Researcher: The target is the plant GTP-binding protein SAR1A, possibly just one domain of it: MKVDAVVYLVDSCDKERFAESKKELDALLSDEALTNVPFLILGNKIDISYAASEDKLRYSLGLTNFTTGKGKVNLADSNVRPLEVFMCSIVRKMGYGDGFKWLSQYIK

The starting binder is a nanobody: QVQLQESGGGLVQAGGSLRLSCVASGRISSDPPTVWFRQAPGKERKFVAAIFEGSTDYAESVKGRFTISRDNAKNTVHLQMNSLKPEDTAVYYCHSILSKDGMFYWGKGTQVTVSS

The predicted pose of the binder on its target:
């Protein structure tokens, strides 16, 4: 396996597709090859006023109880893979850098 | 199948410069997100810099000294490293998101050694 992390990009404005995104993400989360692989979910298009909030996206993707904290978090004593949601705008060049910085603490 | 190859590492004196390259081959989208990490011996990998559709971001320890850029004509991402310090010594890896499923692909790394 040469996969070091999963970065899943979601259009936060396309709420009609959230169910499809959840289905795709659930399939990745249940893949045995990815059991110990950190997940970064990027909610894109926060520059648009009707984009879903972070909390709404977390809820819609079934992640409310799955995220592990955006700070420096010690997961050594838990059986929980690192997973977090960061909101971003690719067009406005905002937010995704913080997500990658968070991710780097878990890449071996 | 997609492959990533880092190059441009080497031995350099403190204060010197190196230019690293990350070349993607195979079927890739234009302008994929690309991230440089580095790993010193016995340490965890650390974020260095990212480029995402022309937007750039840097670890605080390299701001002002390193510049990430993309050459779309050659499917290459560069990391220009100036004012190098011994603490920059590490294996440097590029990673890129090269598919719809969001999988991060790993290069083999290129060694950078900065002597005092």

Where do they meet?

Modeller: All structures and binding effects here are computed, not measured. Numbering runs sequentially along each chain, without an antibody scheme.

One part of the site is a largely hydrophobic patch around target I90, Y96 and F100. The binder covers it with V35 from CDR1, framework F47, and F52, E53 and S55 from CDR2. The other part is a target strand starting at K2. There, binder G102 and F104 in CDR3 form backbone hydrogen bonds with target V7 and A5, respectively. Each mutant is built on and compared with the incumbent, the best design so far.

Researcher: What does F52Y do in CDR2?

Modeller: It is expected to reduce affinity. Binder F52 rests against target I90 and Y96, whereas the mutant cannot be placed reliably. The added hydroxyl may be unwelcome in such nonpolar surroundings.

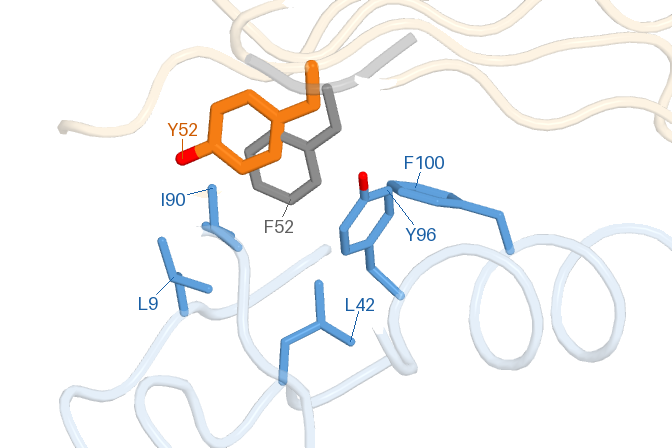
F52Y beside target I90, Y96 and F100, with the old side chain gray, the new one orange and target residues blue. Throughout, dashed lines are the polar contacts of just the one model drawn; some don't hold up in repeat predictions, and the text doesn't count them.

Researcher: And F104E in CDR3?

Modeller: The modelled interaction gets weaker. Besides its backbone bond, binder F104 touches target A5, V7, F100 and L103. The mutant has no dependable pose, but burying a carboxylate among those residues would probably be costly.

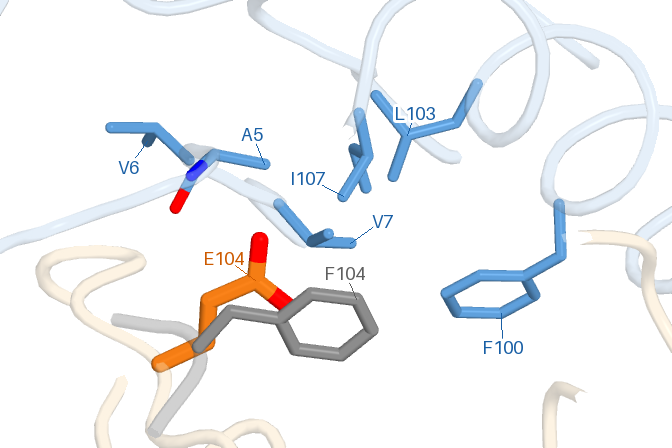
F104E with target A5, V7, F100 and L103.

Researcher: How does F52I fare?

Modeller: It is expected to enhance affinity, and this mutant becomes the incumbent. Isoleucine keeps the contacts with target I90 and Y96 and adds F100. Binder A50 also gains contact with target F100, and binder Y105 with target V3. A compact, branched hydrocarbon seems to fit this patch better than a flat ring.

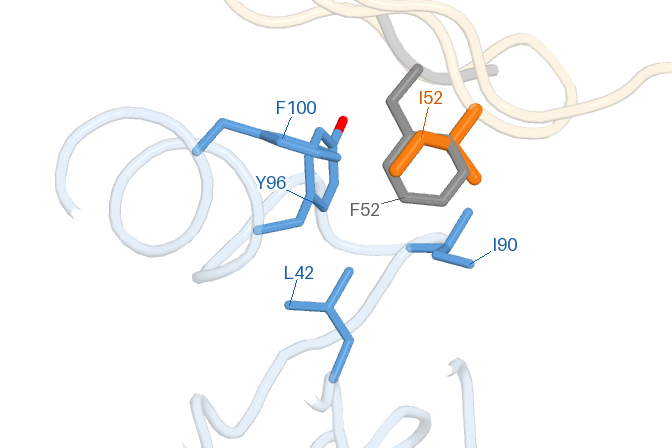
F52I among target I90, Y96 and F100.

Researcher: What about I52Q?

Modeller: That is expected to be a much weaker binder. Isoleucine lies against target I90, Y96 and F100, while glutamine yields no trustworthy arrangement. Its amide would presumably give up water without finding good hydrogen-bond partners.

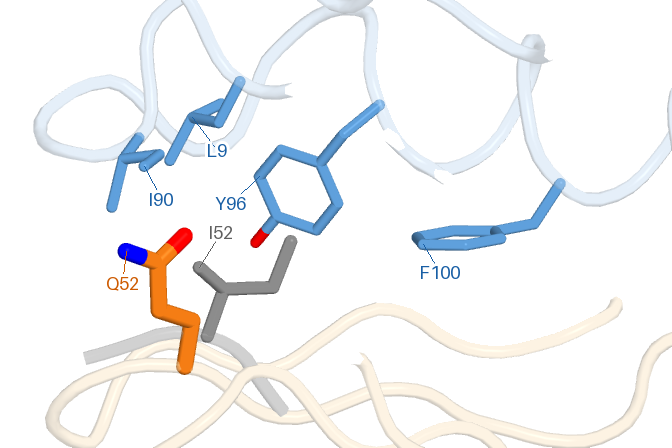
I52Q laid onto the earlier design's pose, near target I90, Y96 and F100.

Researcher: What happens with S55N, also in CDR2?

Modeller: Predicted affinity falls. In the incumbent, S55 touches target I90 and hydrogen-bonds to its backbone and to target Y96. Asparagine retains only the bond to I90. The contacts of binder A50 and Y105 disappear too, suggesting that the larger side chain disturbs how the binder sits.

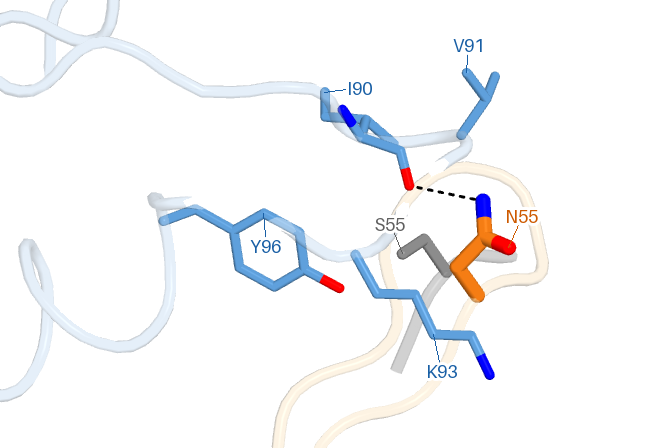
S55N with target I90, K93 and Y96.

Researcher: And S55T?

Modeller: The modelled interaction weakens. Threonine preserves serine's interactions with target I90 but loses the hydrogen bond to Y96, and binder A50 leaves target F100. A hydroxyl alone is apparently insufficient; the extra methyl may spoil its orientation.

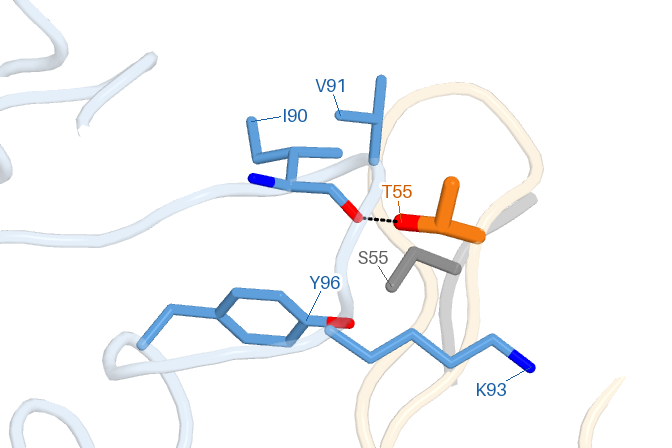
S55T beside target I90, K93 and Y96.

Researcher: What comes of V35W+I52F+E53M, spanning CDR1 and CDR2?

Modeller: The combination is expected to reduce affinity sharply. Beforehand, binder V35 touches target F100, binder E53 touches target I90, and binder I52 spans the hydrophobic patch. Afterwards, no reliable complex emerges. Restoring F52 undoes a predicted gain and tryptophan may crowd the interface, but the mutations' shares cannot be separated.

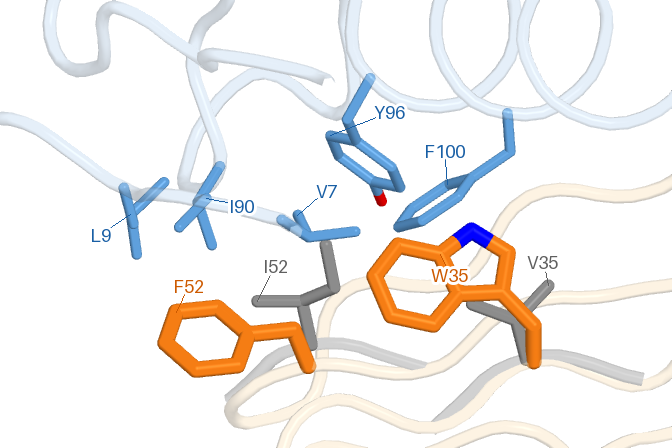
V35W+I52F laid onto the earlier design's pose, with target V7, I90, Y96 and F100.

Researcher: What does V35F do by itself?

Modeller: The modelled interaction gets much weaker. Valine's contact with target F100 gives way to an uncertain pose. Both side chains are hydrophobic, so the likely problem is size: there may be no room for a ring.

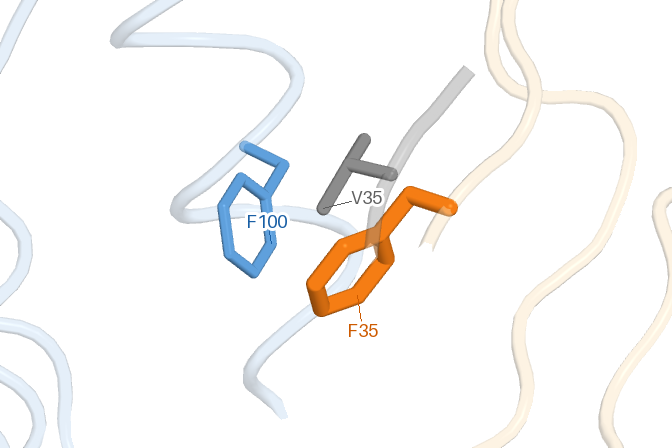
V35F next to target F100.

Researcher: How about T56S in CDR2?

Modeller: Predicted affinity is essentially unchanged, so T56 stays. Threonine only grazes target K93 and Y96, while serine hydrogen-bonds to Y96 through its own backbone. The methyl group appears to matter little.

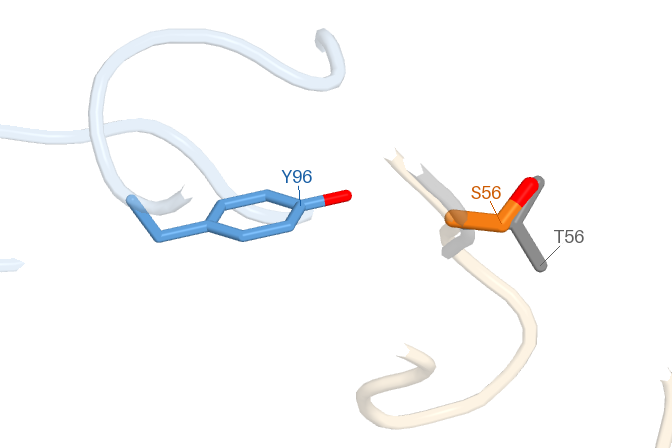
T56S beside target Y96.

Researcher: And G102V in CDR3?

Modeller: This mutant is expected to be a stronger binder and becomes the incumbent. Glycine's backbone bond with target V7 is lost, and valine only brushes target A5, V6, V7 and L28. Binder F104 also loses target F100, and binder W106 loses target I107. These contacts do not explain the gain.

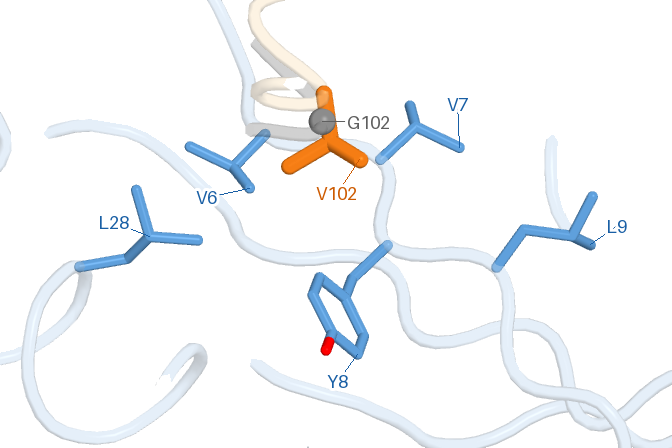
G102V with target V6, V7, Y8 and L28.

Researcher: What does S55M do?

Modeller: It is expected to reduce affinity greatly. Serine hydrogen-bonds to target I90 and Y96, but with methionine the binder's placement is unresolved. A long side chain without a hydroxyl probably cannot fill that close-range polar role.

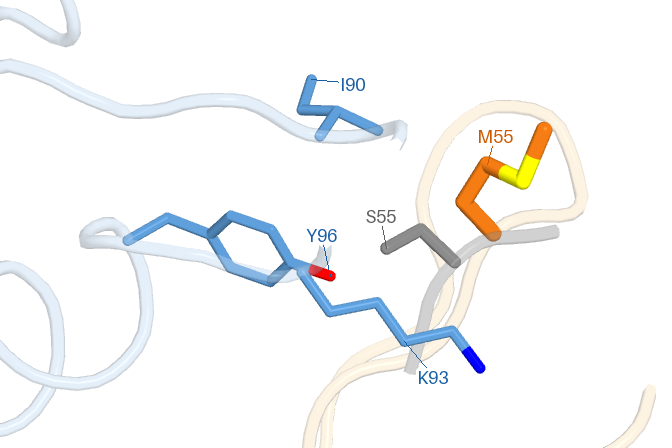
S55M near target I90, K93 and Y96.

Researcher: How does V102H compare?

Modeller: The modelled interaction is about as strong as before, and V102 stays. In place of valine's glancing contacts, histidine restores the backbone bond with target V7 and leans on Y8. Binder F104 regains target F100. A fuller set of contacts need not mean higher predicted affinity.

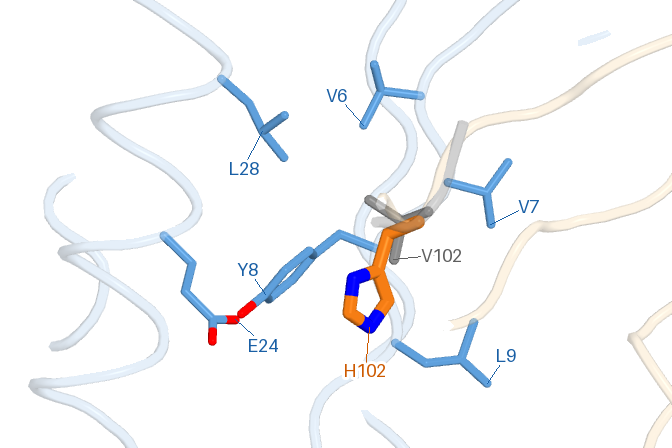
V102H with target V7, Y8 and L28.

Researcher: What about S55K?

Modeller: A much weaker binder is expected. Lysine still touches target I90, and the backbones of binder K55 and D57 bond to target Y96. However, serine's hydroxyl is gone, along with the bond to the I90 backbone. The replacement bonds apparently fail to compensate.

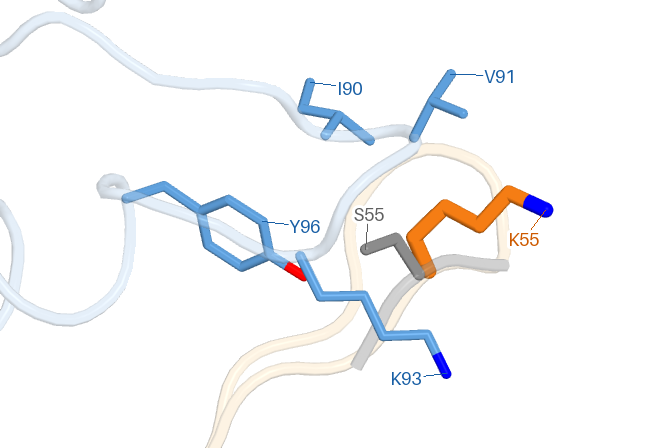
S55K beside target I90, K93 and Y96.

Researcher: And D31T+S55G+M103L, one mutation in each CDR?

Modeller: Predicted affinity drops steeply. Binder position 31 makes no lasting contact either way. Glycine loses serine's hold on target I90, though its backbone bonds to Y96. Leucine meets target V3 and L34, where methionine only skims V3, A5 and V6, and binder D57 gains contact and a hydrogen bond with target G97. Given the other mutants at 55, losing serine is the likeliest cause, though it is not isolated here.

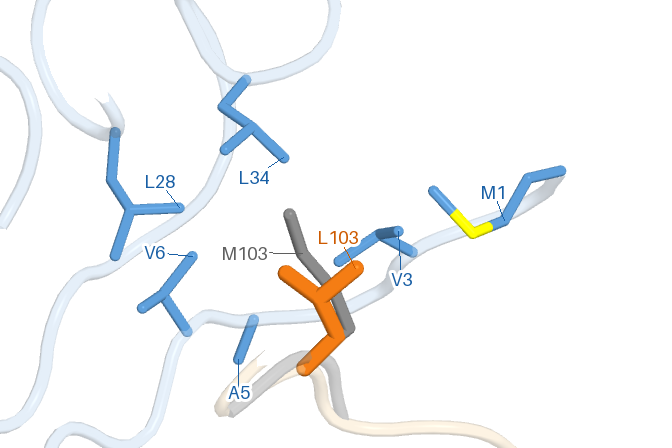
M103L with target V3, A5, V6 and L34.

Researcher: What happens with D57K in CDR2?

Modeller: The modelled interaction becomes far weaker. Aspartate rests on target Y96; lysine keeps that contact, adds target G97 and bonds to the backbone of target K93. Those contacts do not account for the loss. One possibility is that reversing the charge is unfavorable near the positive K93 side chain.

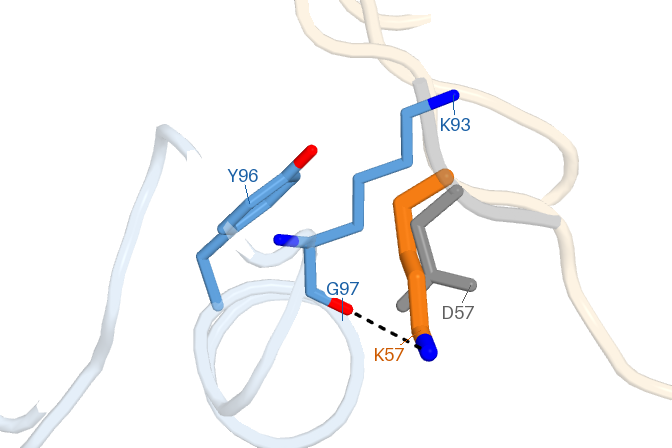
D57K near target K93, Y96 and G97.

Researcher: And I52R?

Modeller: It is expected to reduce affinity severely. Isoleucine's fit against target I90, Y96 and F100 is replaced by no convincing pose. Arginine is long and charged, and together with glutamine and tyrosine it suggests that this spot disfavors polar groups.

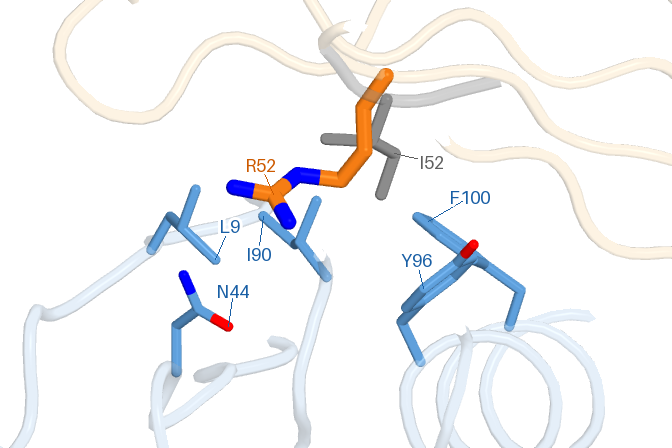
I52R laid onto the earlier design's pose, among target I90, Y96 and F100.

Researcher: What does M103L do alone?

Modeller: Expected affinity hardly moves, so the incumbent stands. Methionine's faint contacts with target V3, A5 and V6 become a firmer one with V3, and binder D57 reaches target G97. Either hydrophobic side chain seems acceptable, which argues against leucine alone causing the loss in D31T+S55G+M103L.

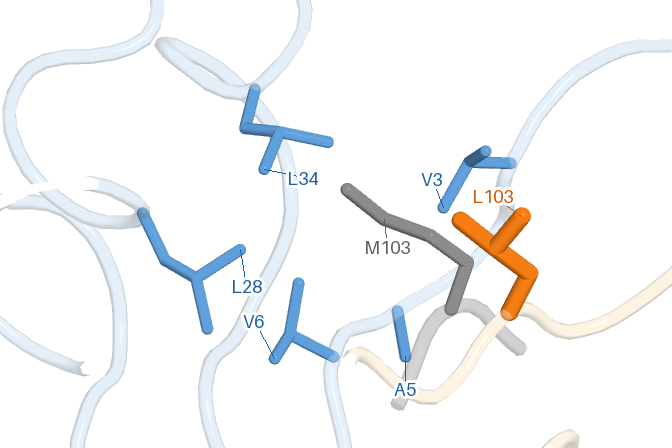
M103L beside target V3, A5 and V6.

Researcher: How about M103L+F104M+Y105H in CDR3?

Modeller: The modelled interaction gets stronger, and all three mutations enter the incumbent. The old residues only brush the target between K2 and V6. Now binder L103 pairs its backbone with target D4 and A5 and lies against A5, while binder M104 covers target M1, K2 and V3. Binder H105 sits against target K2 and D4, pairs backbones with K2, and hydrogen-bonds to D4 through both backbone and side chain. Elsewhere, binder W106 reaches target M1, and binder D57 touches target G97 and bonds to its backbone.

CDR3 appears to settle alongside the target strand as in a beta sheet. M103L alone is neutral, but that does not reveal which other mutation matters, or whether they cooperate.

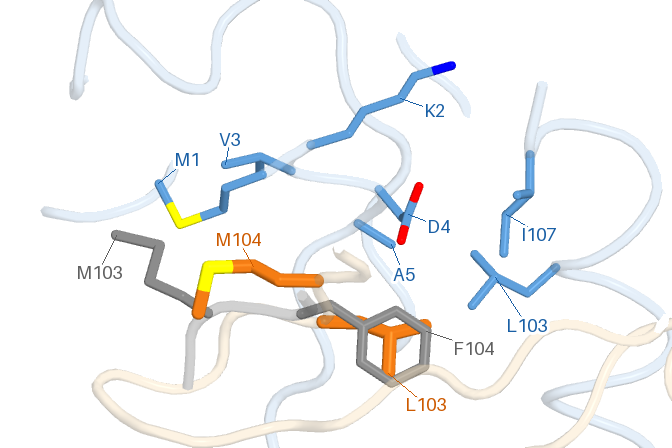
M103L+F104M with the old binder laid onto the new pose, beside target M1, K2, V3, D4 and A5.

Researcher: What does T34D do in CDR1?

Modeller: This is expected to be a weaker binder. Neither residue makes steady contact with the target, so the effect is probably indirect. Binder H95 gains contact with target D4, but binder H105 loses its side-chain bond to D4, binder M104 leaves target V3, and binder A50 leaves target Y96. The new charge may shift neighboring parts of the binder.

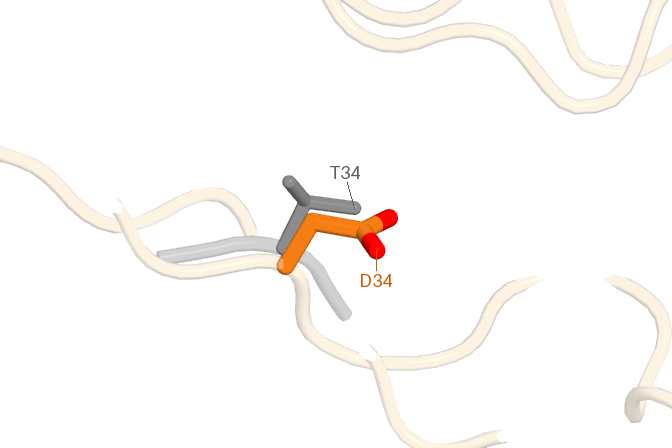
T34D, with no target residue close enough to be drawn.

Researcher: Which design comes out best overall?

Modeller: The one carrying F52I+G102V+M103L+F104M+Y105H, which has a confidently modelled interface and is expected to be a much stronger binder than the start. Its sequence is: QVQLQESGGGLVQAGGSLRLSCVASGRISSDPPTVWFRQAPGKERKFVAAIIEGSTDYAESVKGRFTISRDNAKNTVHLQMNSLKPEDTAVYYCHSILSKDVLMHWGKGTQVTVSS

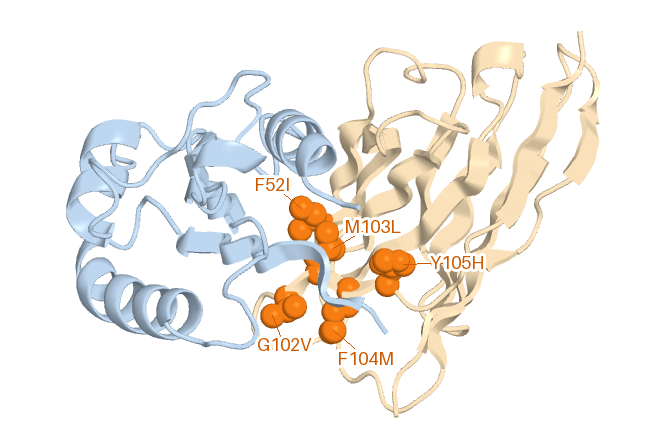
The whole final complex, with the target pale blue, the binder pale orange and side chains that differ from the start as orange spheres.

Researcher: So what does this target want from a binder?

Modeller: At the patch formed by target I90, Y96 and F100, the predictions favor compact hydrophobic binder residues: valine at 35 and isoleucine at 52, accompanied by F47 and A50. At its rim they favor serine at binder 55, small enough to hydrogen-bond with both target Y96 and the I90 backbone, and aspartate over lysine at binder 57.

Along the target strand, they favor a CDR3 that pairs backbone to backbone, with hydrophobic L103 and M104 and hydrogen-bonding H105 supported as a set. Binder 102 does better with valine than glycine and accepts histidine equally, while 56 takes threonine or serine.

In the binder, the predictions argue against a bulky ring at 35, polar or charged groups at 52, enlarging S55, a positive charge at 57, and acidic residues at 34 or 104, although the evidence at 104 comes from the starting CDR3.